# Substitutions in an antibody Fv against a HicA family toxin

The target was a bacterial addiction module toxin of the HicA family.

Target sequence: MPSLPVISASDAVRALQRLGFIVVRQRGSHIILRKGSQGCVVPNHREIKTGTLAGLLKQGGVSISDFINALSS

Starting Fv, each chain numbered sequentially: VH: QVQLVQSGAEVKKPGSSVKVSCKASGGTSTNYTDSWVRQAPGQGLEYLGEVFNEFGIENYNKKFKGRVTITADKSTSTAYMELSSLRSEDTAVYYCARTNHPLYEELGPFQYWGQGTMVTVSS VL: DVVMTQSPLSLPVTLGQPASISCRSSQSLVNIQGGNNLNWFQQRPGQSPRRLIYKVSTRSSGVPDRFSGSGSGTDFTLKISRVEAEDVGVYYCMQYLHDPITFGQGTKLEIK

Co-folded model of the target and the binder:
Amino acid sequence: MPSLPVISASDAVRALQRLGFIVVRQRGSHIILRKGSQGCVVPNHREIKTGTLAGLLKQGGVSISDFINALSS
Amino acid sequence: QVQLVQSGAEVKKPGSSVKVSCKASGGTSTNYTDSWVRQAPGQGLEYLGEVFNEFGIENYNKKFKGRVTITADKSTSTAYMELSSLRSEDTAVYYCARTNHPLYEELGPFQYWGQGTMVTVSS
Amino acid sequence: DVVMTQSPLSLPVTLGQPASISCRSSQSLVNIQGGNNLNWFQQRPGQSPRRLIYKVSTRSSGVPDRFSGSGSGTDFTLKISRVEAEDVGVYYCMQYLHDPITFGQGTKLEIK
């Protein structure tokens, strides 16, 4: 199973947008994205800890492999 | 379209609390942000806070030092704002507002406005 | 807190003449997607505020095209090309990128 990198909020949001998510709210410390009935919260950090990133991907129903592919696109 | 109807005017003594209700009708969105703003007589607009109805997201203006609590009852489509430890400078019109998602990123808060509730704090 | 500074605070205007309101933010309002989280509100006497312009330059439904907005980053402008009697009221800029949401002080537009 590929391991998640340490990335920024900007990188995470860009990858999620490539997977069809839409930013529905950005304010201060968090960014909320949705795709249909699924949604997740991205902390607005320069470095998102890998455990936090794994949790928000699970919340959004996003597989780690699809996310990593979207990061490198 | 969504209509927001607020509870009636209140007169309160310093040190007490007030709880203003805001009932939403119309509209079909299941996800939204409920926000509260006040306006003292002859003054500008002041943000109190907001609650997104998912993810446990709450944003409060720290100026109020925990005196503001915003809650909602989804089953009755009613939002509440409670302001405690009232002072004379809390005399204002209090507005509720709502923005339906996914429109918040584009439109920001305050898509729909209530009519306002005058709260007067006097001894 | 992000300070939103409007200029002027009082704006008497002759009917049919242009009006311009400046709004400055103490911090950049550019969001993660490159847009700017800056809206303008109009409050007519005795009424609740209403959104006039969102995301700097997009007019809300029903807002006449004599209203326009511009700017980016920290400097923003609302313009009215030809002021009409119904434009009397107080105009607020507002940022919703930083916590807490903050408004400008308001600009009271009056007919001379």
């Amino acid at each position: 199973m590929p391991s998640l990198p340490v990335i920024s909020a900007s990188d995470a949001v860009r990858a999620l947008q490539r997977l069809g998510f839409i930013v529905v709210r950005q304010r201060g410390s968090h960014i909320i994205l949705r795709k249909g009935s699924q949604g997740c919260v991205v902390p607005n950090h320069r470095e998102i800890k890998t455990g936090t990133l794994a949790g928000l991907l699970k919340q959004g129903g996003v597989s780690i492999s699809d996310f990593i592919n979207a990061l490198s696109s | 379209q969504v209509q927001l109807v607020q509870s009636g005017a209140e007169v309160k003594k310093p040190g007490s609390s007030v709880k203003v209700s805001c009932k939403a009708s119309g509209g079909t969105s299941t996800n939204y942000t409920d926000s509260w703003v006040r306006q003292a007589p002859g003054q500008g607009l002041e943000y109190l806070g907001e609650v997104f109805n998912e993810f446990g997201i709450e944003n409060y203006n720290k100026k109020f030092k925990g005196r503001v609590t915003i809650t909602a009852d989804k089953s009755t489509s009613t939002a509440y704002m409670e302001l405690s430890s009232l002072r004379s400078e809390d005399t204002a019109v209090y507005y509720c507002a709502r923005t339906n998602h996914p429109l918040y990123e584009e439109l920001g808060p305050f898509q729909y406005w209530g009519q306002g509730t005058m709260v007067t704090v006097s001894s | 807190d992000v300070v939103m500074t409007q200029s002027p605070l009082s704006l008497p205007v002759t009917l049919g003449q242009p009006a311009s309101i400046s709004c400055r933010s103490s911090q950049s309002l550019v969001n993660i997607q490159g847009g700017n989280n800056l809206n303008w509100f109009q409050q007519r006497p005795g009424q609740s505020p209403r959104r006039l312009i969102y995301k700097v330059s997009t007019r809300s439904s029903g807002v006449p095209d004599r209203f326009s907005g511009s700017g980016s980053g920290t400097d923003f402008t609302l313009k009215i090309s030809r002021v009409e009697a119904e434009d009397v009221g107080v105009y607020y800029c507002m940022q919703y990128l930083h916590d807490p949401i903050t408004f400008g002080q308001g600009t009271k537009l009056e007919i001379k």

All structures and binding changes here were computed predictions, not laboratory measurements.

## 1. Heavy-chain E50R

In the starting design, the first lead, heavy-chain Glu50 in CDR-H2 formed salt bridges with target Arg25 and Arg27. Of the two, the lead and the E50R mutant, the better predicted binder was by far the lead. The mutant could not be placed reliably, probably because the reversed charge repelled both arginines.

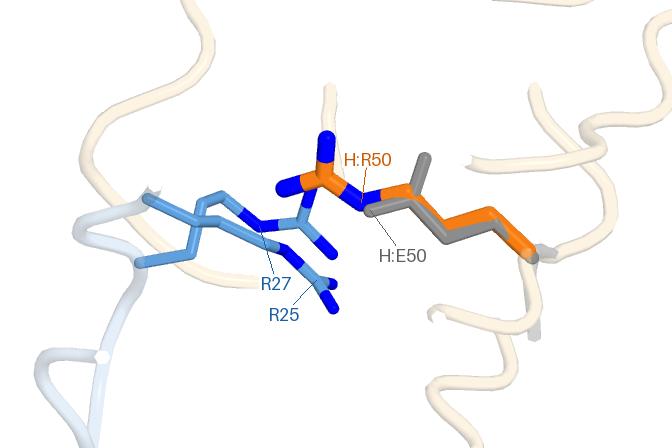
Heavy-chain E50R overlaid on the earlier pose, with the old side chain gray, the new one orange, and target Arg25 and Arg27 blue. Throughout, dashed lines are the polar contacts of just the one model drawn; only those that persist from model to model count as bonds in the text.

## 2. Light-chain I32D

Light-chain Ile32 in CDR-L1 nestled against target Ala9, Ser10, Gln26 and Ile31, with a backbone hydrogen bond to Gln26. The prediction for I32D was severe impairment. No dependable binding arrangement emerged, suggesting that this partly nonpolar patch could not accommodate a charge.

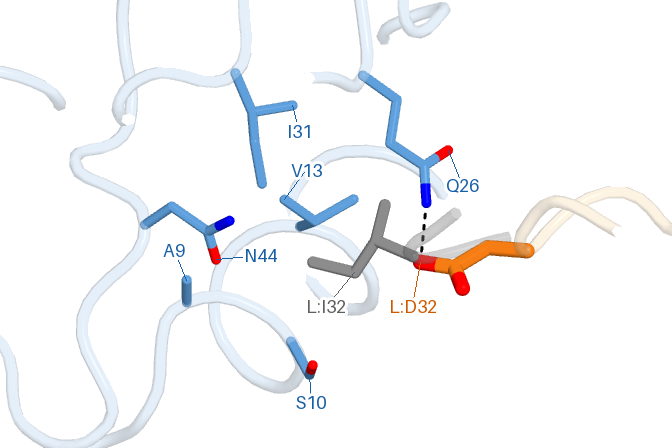
Light-chain I32D among target Ala9, Ser10, Val13, Gln26 and Ile31.

## 3. Light-chain I101Y

Light-chain Ile101 in CDR-L3 lay against target Arg27. The predicted affinity with I101Y exceeded that of the current lead, and the substitution was carried forward.

Tyrosine kept that contact, and its ring may have suited the flat, cationic end of arginine better. The pose also shifted. Heavy-chain Phe55 traded target Ile32 for Cys40, heavy-chain Ile57 reached target Val41, and the heavy-chain Pro102 backbone hydrogen-bonded to target Arg25. Heavy-chain Glu50 lost both salt bridges.

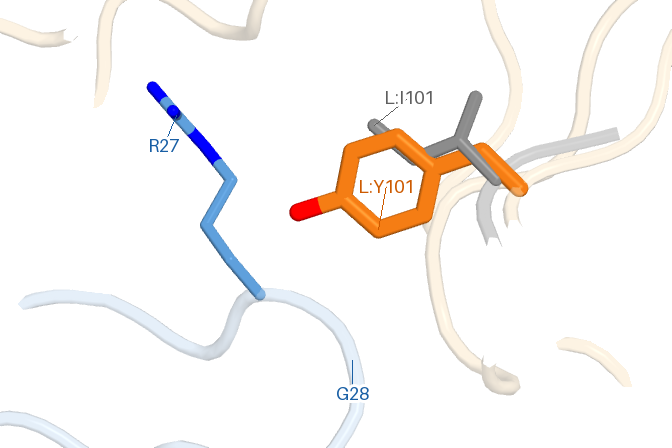
Light-chain I101Y beside target Arg27 and Gly28, with the old binder overlaid on the new pose.

## 4. Heavy-chain E50Y

Heavy-chain Glu50 now only grazed target Arg27. Next to the current lead, the E50Y mutant was predicted to bind worse. Tyrosine did form a hydrogen bond with target His30, but like E50R it removed a negative charge, which was probably useful near the target's arginines even without a salt bridge.

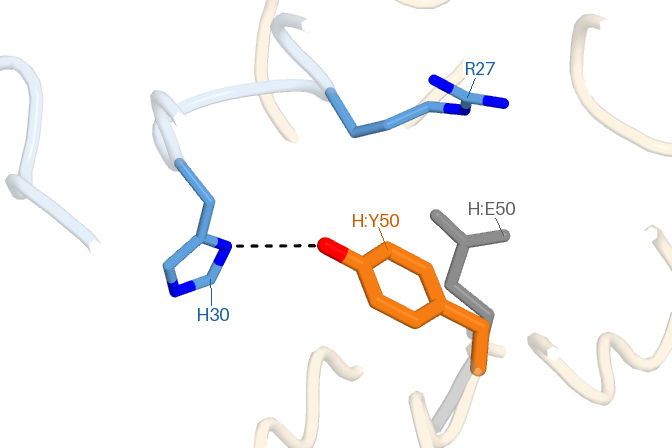
Heavy-chain E50Y beside target Arg27 and His30.

## 5. Heavy-chain E54Q

Heavy-chain Glu54 in CDR-H2 formed a salt bridge with target Arg34. The Fv carrying E54Q fell far short of the current lead in predicted binding. Its position on the target became uncertain. Because glutamine has nearly the shape of glutamate, the missing charge was the likely cause.

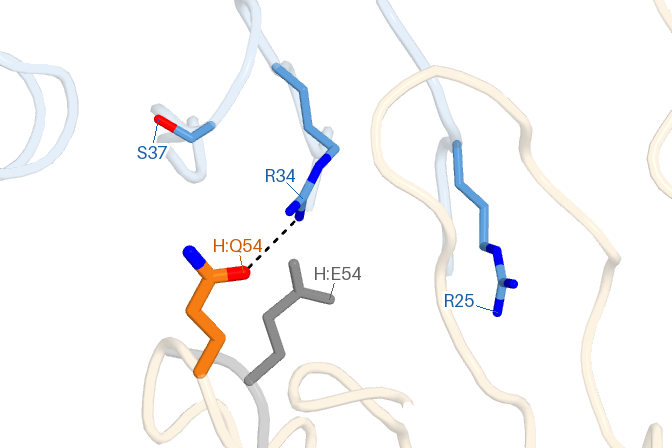
Heavy-chain E54Q near target Arg25, Arg34 and Ser37.

## 6. Heavy-chain E105D

Heavy-chain Glu105 in CDR-H3 hydrogen-bonded through its backbone to target Arg25. With E105D, computed binding stayed about level, and the lead was unchanged. Aspartate kept the same bond, which presumably depended little on side-chain length.

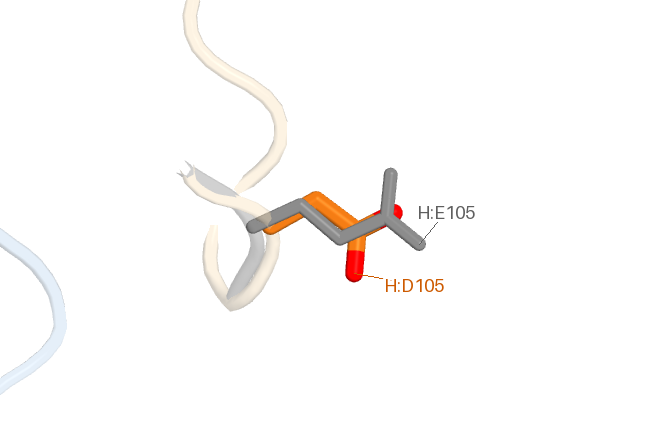
Heavy-chain E105D, with no target residue close enough to draw.

## 7. Light-chain N37Y

Light-chain Asn37 in CDR-L1 hydrogen-bonded to the backbone of target Gln26. Between the current lead and the N37Y mutant, the lead was by far the better predicted binder. The mutant had no convincing placement, perhaps because a bulky ring could not reproduce the small amide's bonding geometry.

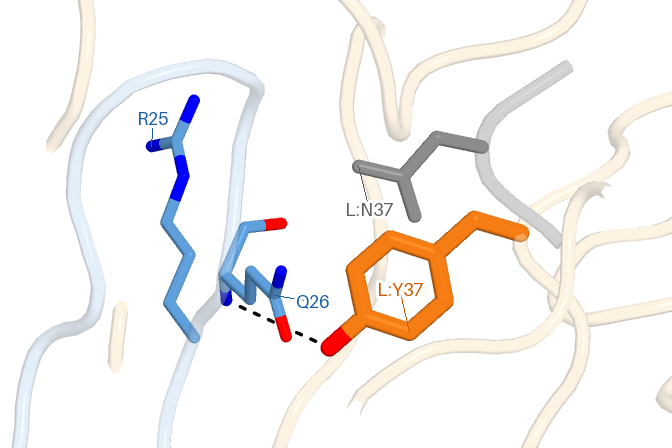
Light-chain N37Y beside target Arg25 and Gln26.

## 8. Heavy-chain G108A

Heavy-chain Gly108 in CDR-H3 made a backbone hydrogen bond to target Arg27. G108A was modelled as an impairment. Alanine lost the bond and scarcely reached the arginine, although heavy-chain Phe55 regained target Ile32. The added methyl may have crowded the loop or disfavored a conformation open to glycine.

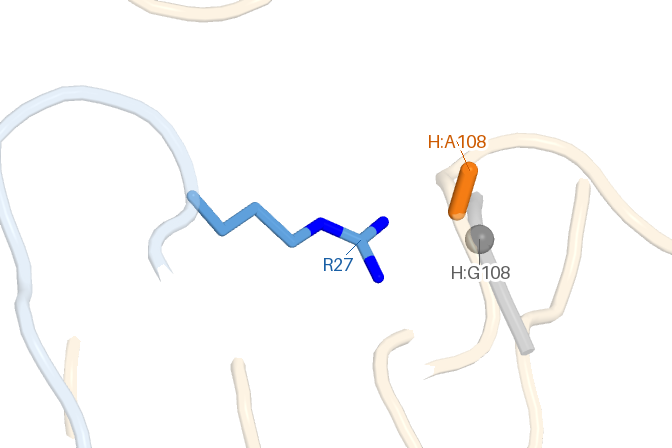
Heavy-chain G108A beside target Arg27.

## 9. Light-chain Y101R

Light-chain Tyr101 rested against target Arg27. The expected affinity with Y101R trailed far behind that of the current lead. No trustworthy complex resulted. Isoleucine and tyrosine had both offered an uncharged surface, whereas arginine probably set like charges together.

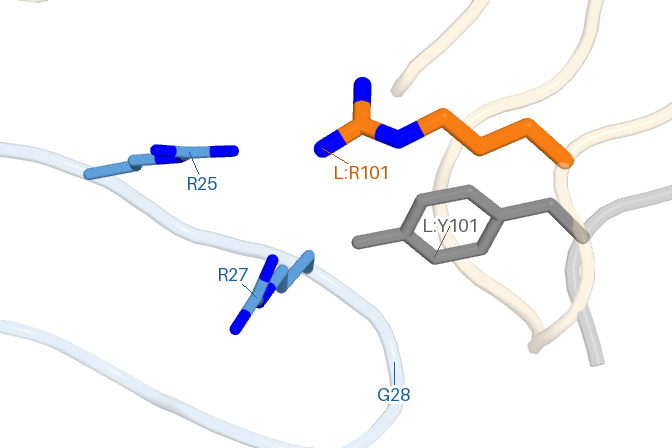
Light-chain Y101R near target Arg25, Arg27 and Gly28.

## 10. Heavy-chain F55Q

Heavy-chain Phe55 in CDR-H2 covered target Gly39, Cys40, Val41 and Gln59. Compared with the current lead, the F55Q mutant was predicted to bind less well. Glutamine retained only target Val41, and heavy-chain Glu105 lost its bond to target Arg25. A flexible polar chain seemed a poor replacement for the broad nonpolar ring.

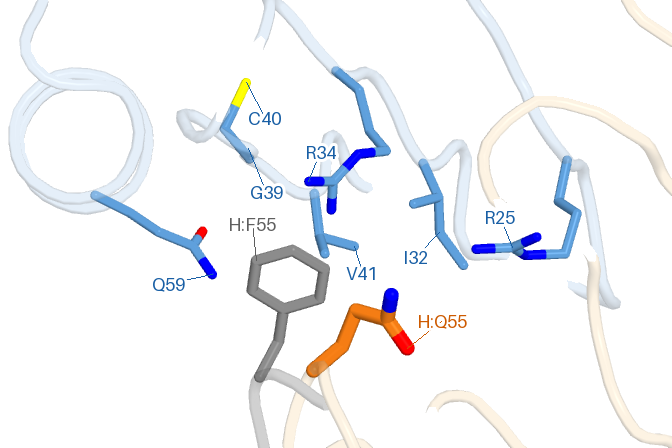
Heavy-chain F55Q with target residues including Gly39, Cys40, Val41 and Gln59.

## 11. Heavy-chain E106Q

Heavy-chain Glu106 in CDR-H3 lay along target Arg25 and formed salt bridges with it and Arg27. The Fv carrying E106Q greatly underperformed the current lead in modelled binding. It could not be positioned with confidence, which suggested a need for negative charge beside these arginines.

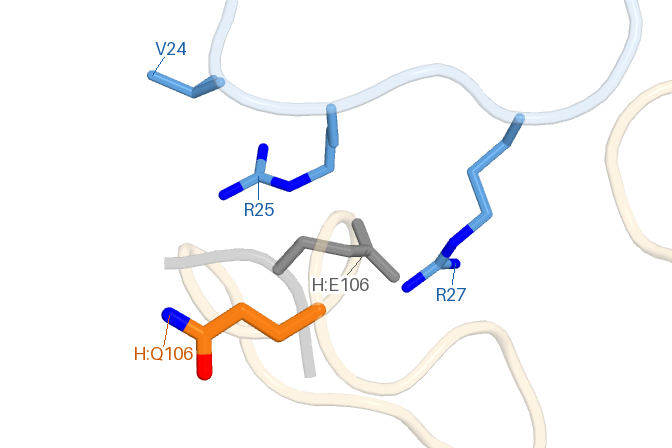
Heavy-chain E106Q overlaid on the earlier pose, near target Val24, Arg25 and Arg27.

## 12. Light-chain Y96D

Light-chain Tyr96 in CDR-L3 touched target Arg27 and shared a backbone-to-backbone hydrogen bond with target Gly28. With Y96D, predicted binding went up, and this mutant became the lead.

Aspartate kept the backbone bond and added a salt bridge to target Arg27, the likely source of the gain. That arginine also regained its bridge to heavy-chain Glu50, while losing its bridge to heavy-chain Glu106 and its contact with heavy-chain Pro109. Light-chain Tyr101 reached target Gly28, and heavy-chain Glu105 lost its bond to target Arg25.

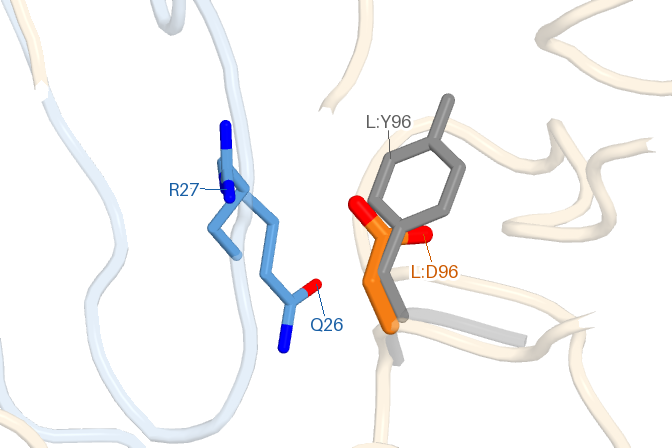
Light-chain Y96D beside target Gln26 and Arg27.

## 13. Heavy-chain E106D

Heavy-chain Glu106 still lay along target Arg25, now its only salt-bridge partner. Of the current lead and the E106D mutant, the better predicted binder was the mutant, which took over as lead. Aspartate touched the arginine without a salt bridge, so the contacts did not explain the gain. Taken with E106Q, this suggested that the charge mattered more than a particular bridge.

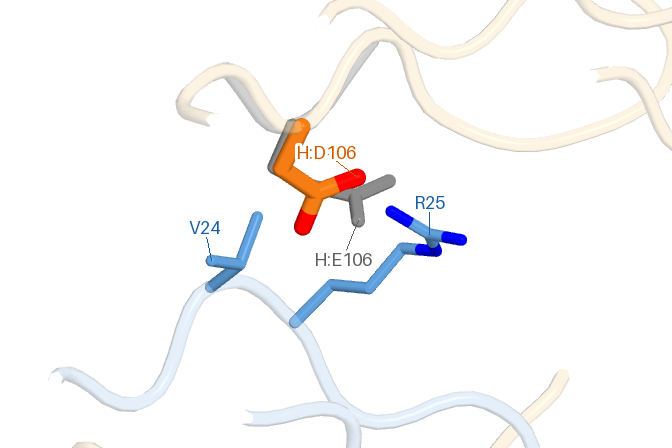
Heavy-chain E106D beside target Val24 and Arg25.

## 14. Light-chain N37D

Light-chain Asn37 still bonded to the backbone of target Gln26. The computed effect of N37D was a large impairment. Aspartate only brushed that residue, and light-chain Asn31 lost contact with it. Aspartate matches asparagine in size but normally cannot donate a hydrogen bond, so this result and N37Y pointed to a need for a compact donor.

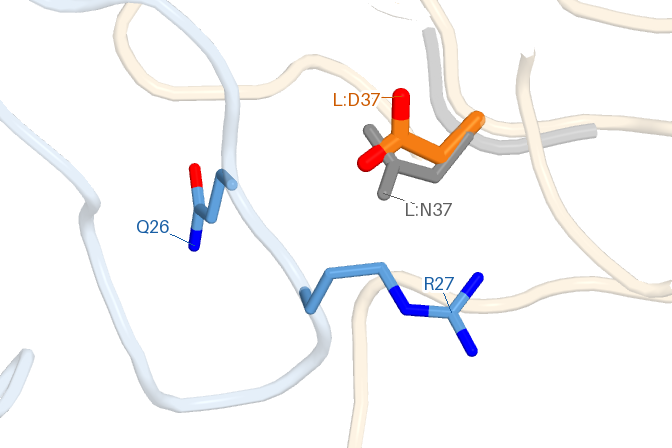
Light-chain N37D beside target Gln26 and Arg27.

## 15. Heavy-chain F110D

Heavy-chain Phe110 in CDR-H3 made only glancing contact with target Arg27. The predicted affinity with F110D trailed that of the current lead. Aspartate found no consistent target partner. Heavy-chain Tyr104 lost target Ile22 and Arg34, and target Arg25 touched heavy-chain Phe52 in place of heavy-chain Asp106. The ring had probably supported the loop's shape.

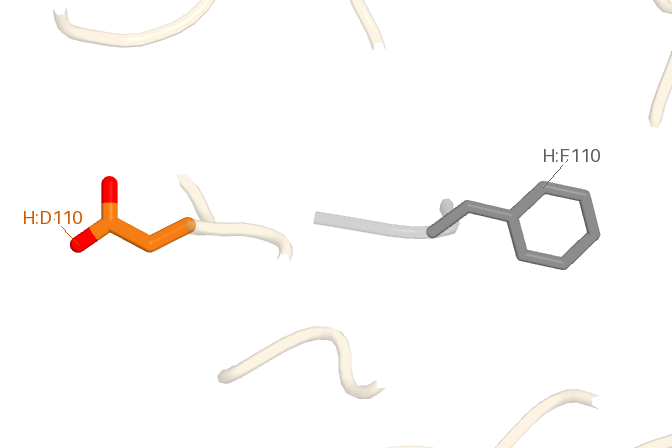
Heavy-chain F110D, with the old binder overlaid on the new pose and no target residue close enough to draw.

## 16. Heavy-chain L103I

Heavy-chain Leu103 in CDR-H3 leaned on target Arg34 and made a backbone hydrogen bond to it. Next to the current lead, the L103I mutant was predicted to bind about equally well, and it was not carried forward. Isoleucine lost the bond but kept the packing, which apparently sufficed.

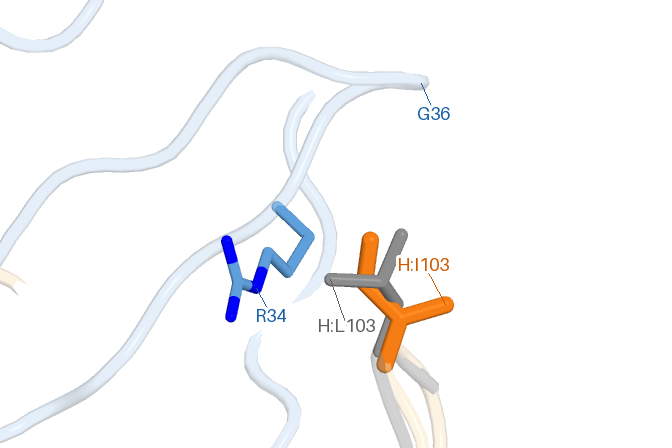
Heavy-chain L103I beside target Arg34 and Gly36.

## The final design and the target's preferences

The top-ranked design combined light-chain Y96D/I101Y with heavy-chain E106D and was predicted to bind far better than the start.

Final sequence: VH: QVQLVQSGAEVKKPGSSVKVSCKASGGTSTNYTDSWVRQAPGQGLEYLGEVFNEFGIENYNKKFKGRVTITADKSTSTAYMELSSLRSEDTAVYYCARTNHPLYEDLGPFQYWGQGTMVTVSS VL: DVVMTQSPLSLPVTLGQPASISCRSSQSLVNIQGGNNLNWFQQRPGQSPRRLIYKVSTRSSGVPDRFSGSGSGTDFTLKISRVEAEDVGVYYCMQDLHDPYTFGQGTKLEIK

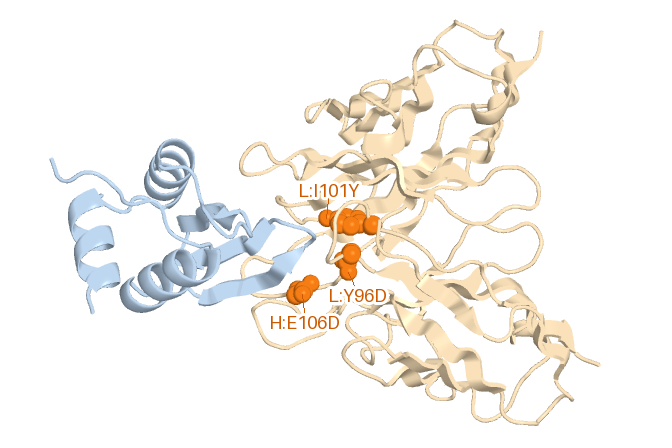
The final complex, with the target pale blue, the binder pale orange, and side chains that differ from the start as orange spheres.

The predictions favored acidic side chains facing the target's arginines: heavy-chain Asp106 at Arg25, heavy-chain Glu50 and light-chain Asp96 at Arg27, and heavy-chain Glu54 at Arg34. They also favored aromatic rings, with light-chain Tyr101 against target Arg27 and heavy-chain Phe55 over target Gly39 to Val41. Around target Gln26, they preferred nonpolar light-chain Ile32 and the small amide of light-chain Asn37.

Conservative substitutions at heavy-chain 103 and 105 were tolerated. The changes to avoid, by these predictions, were placing positive charge near target Arg27, neutralizing the arginine-facing acids, and replacing heavy-chain Gly108 or Phe110, which probably shaped CDR-H3. Added negative charge was favored where it met an arginine, but not where it displaced nonpolar packing elsewhere or a hydrogen-bond donor.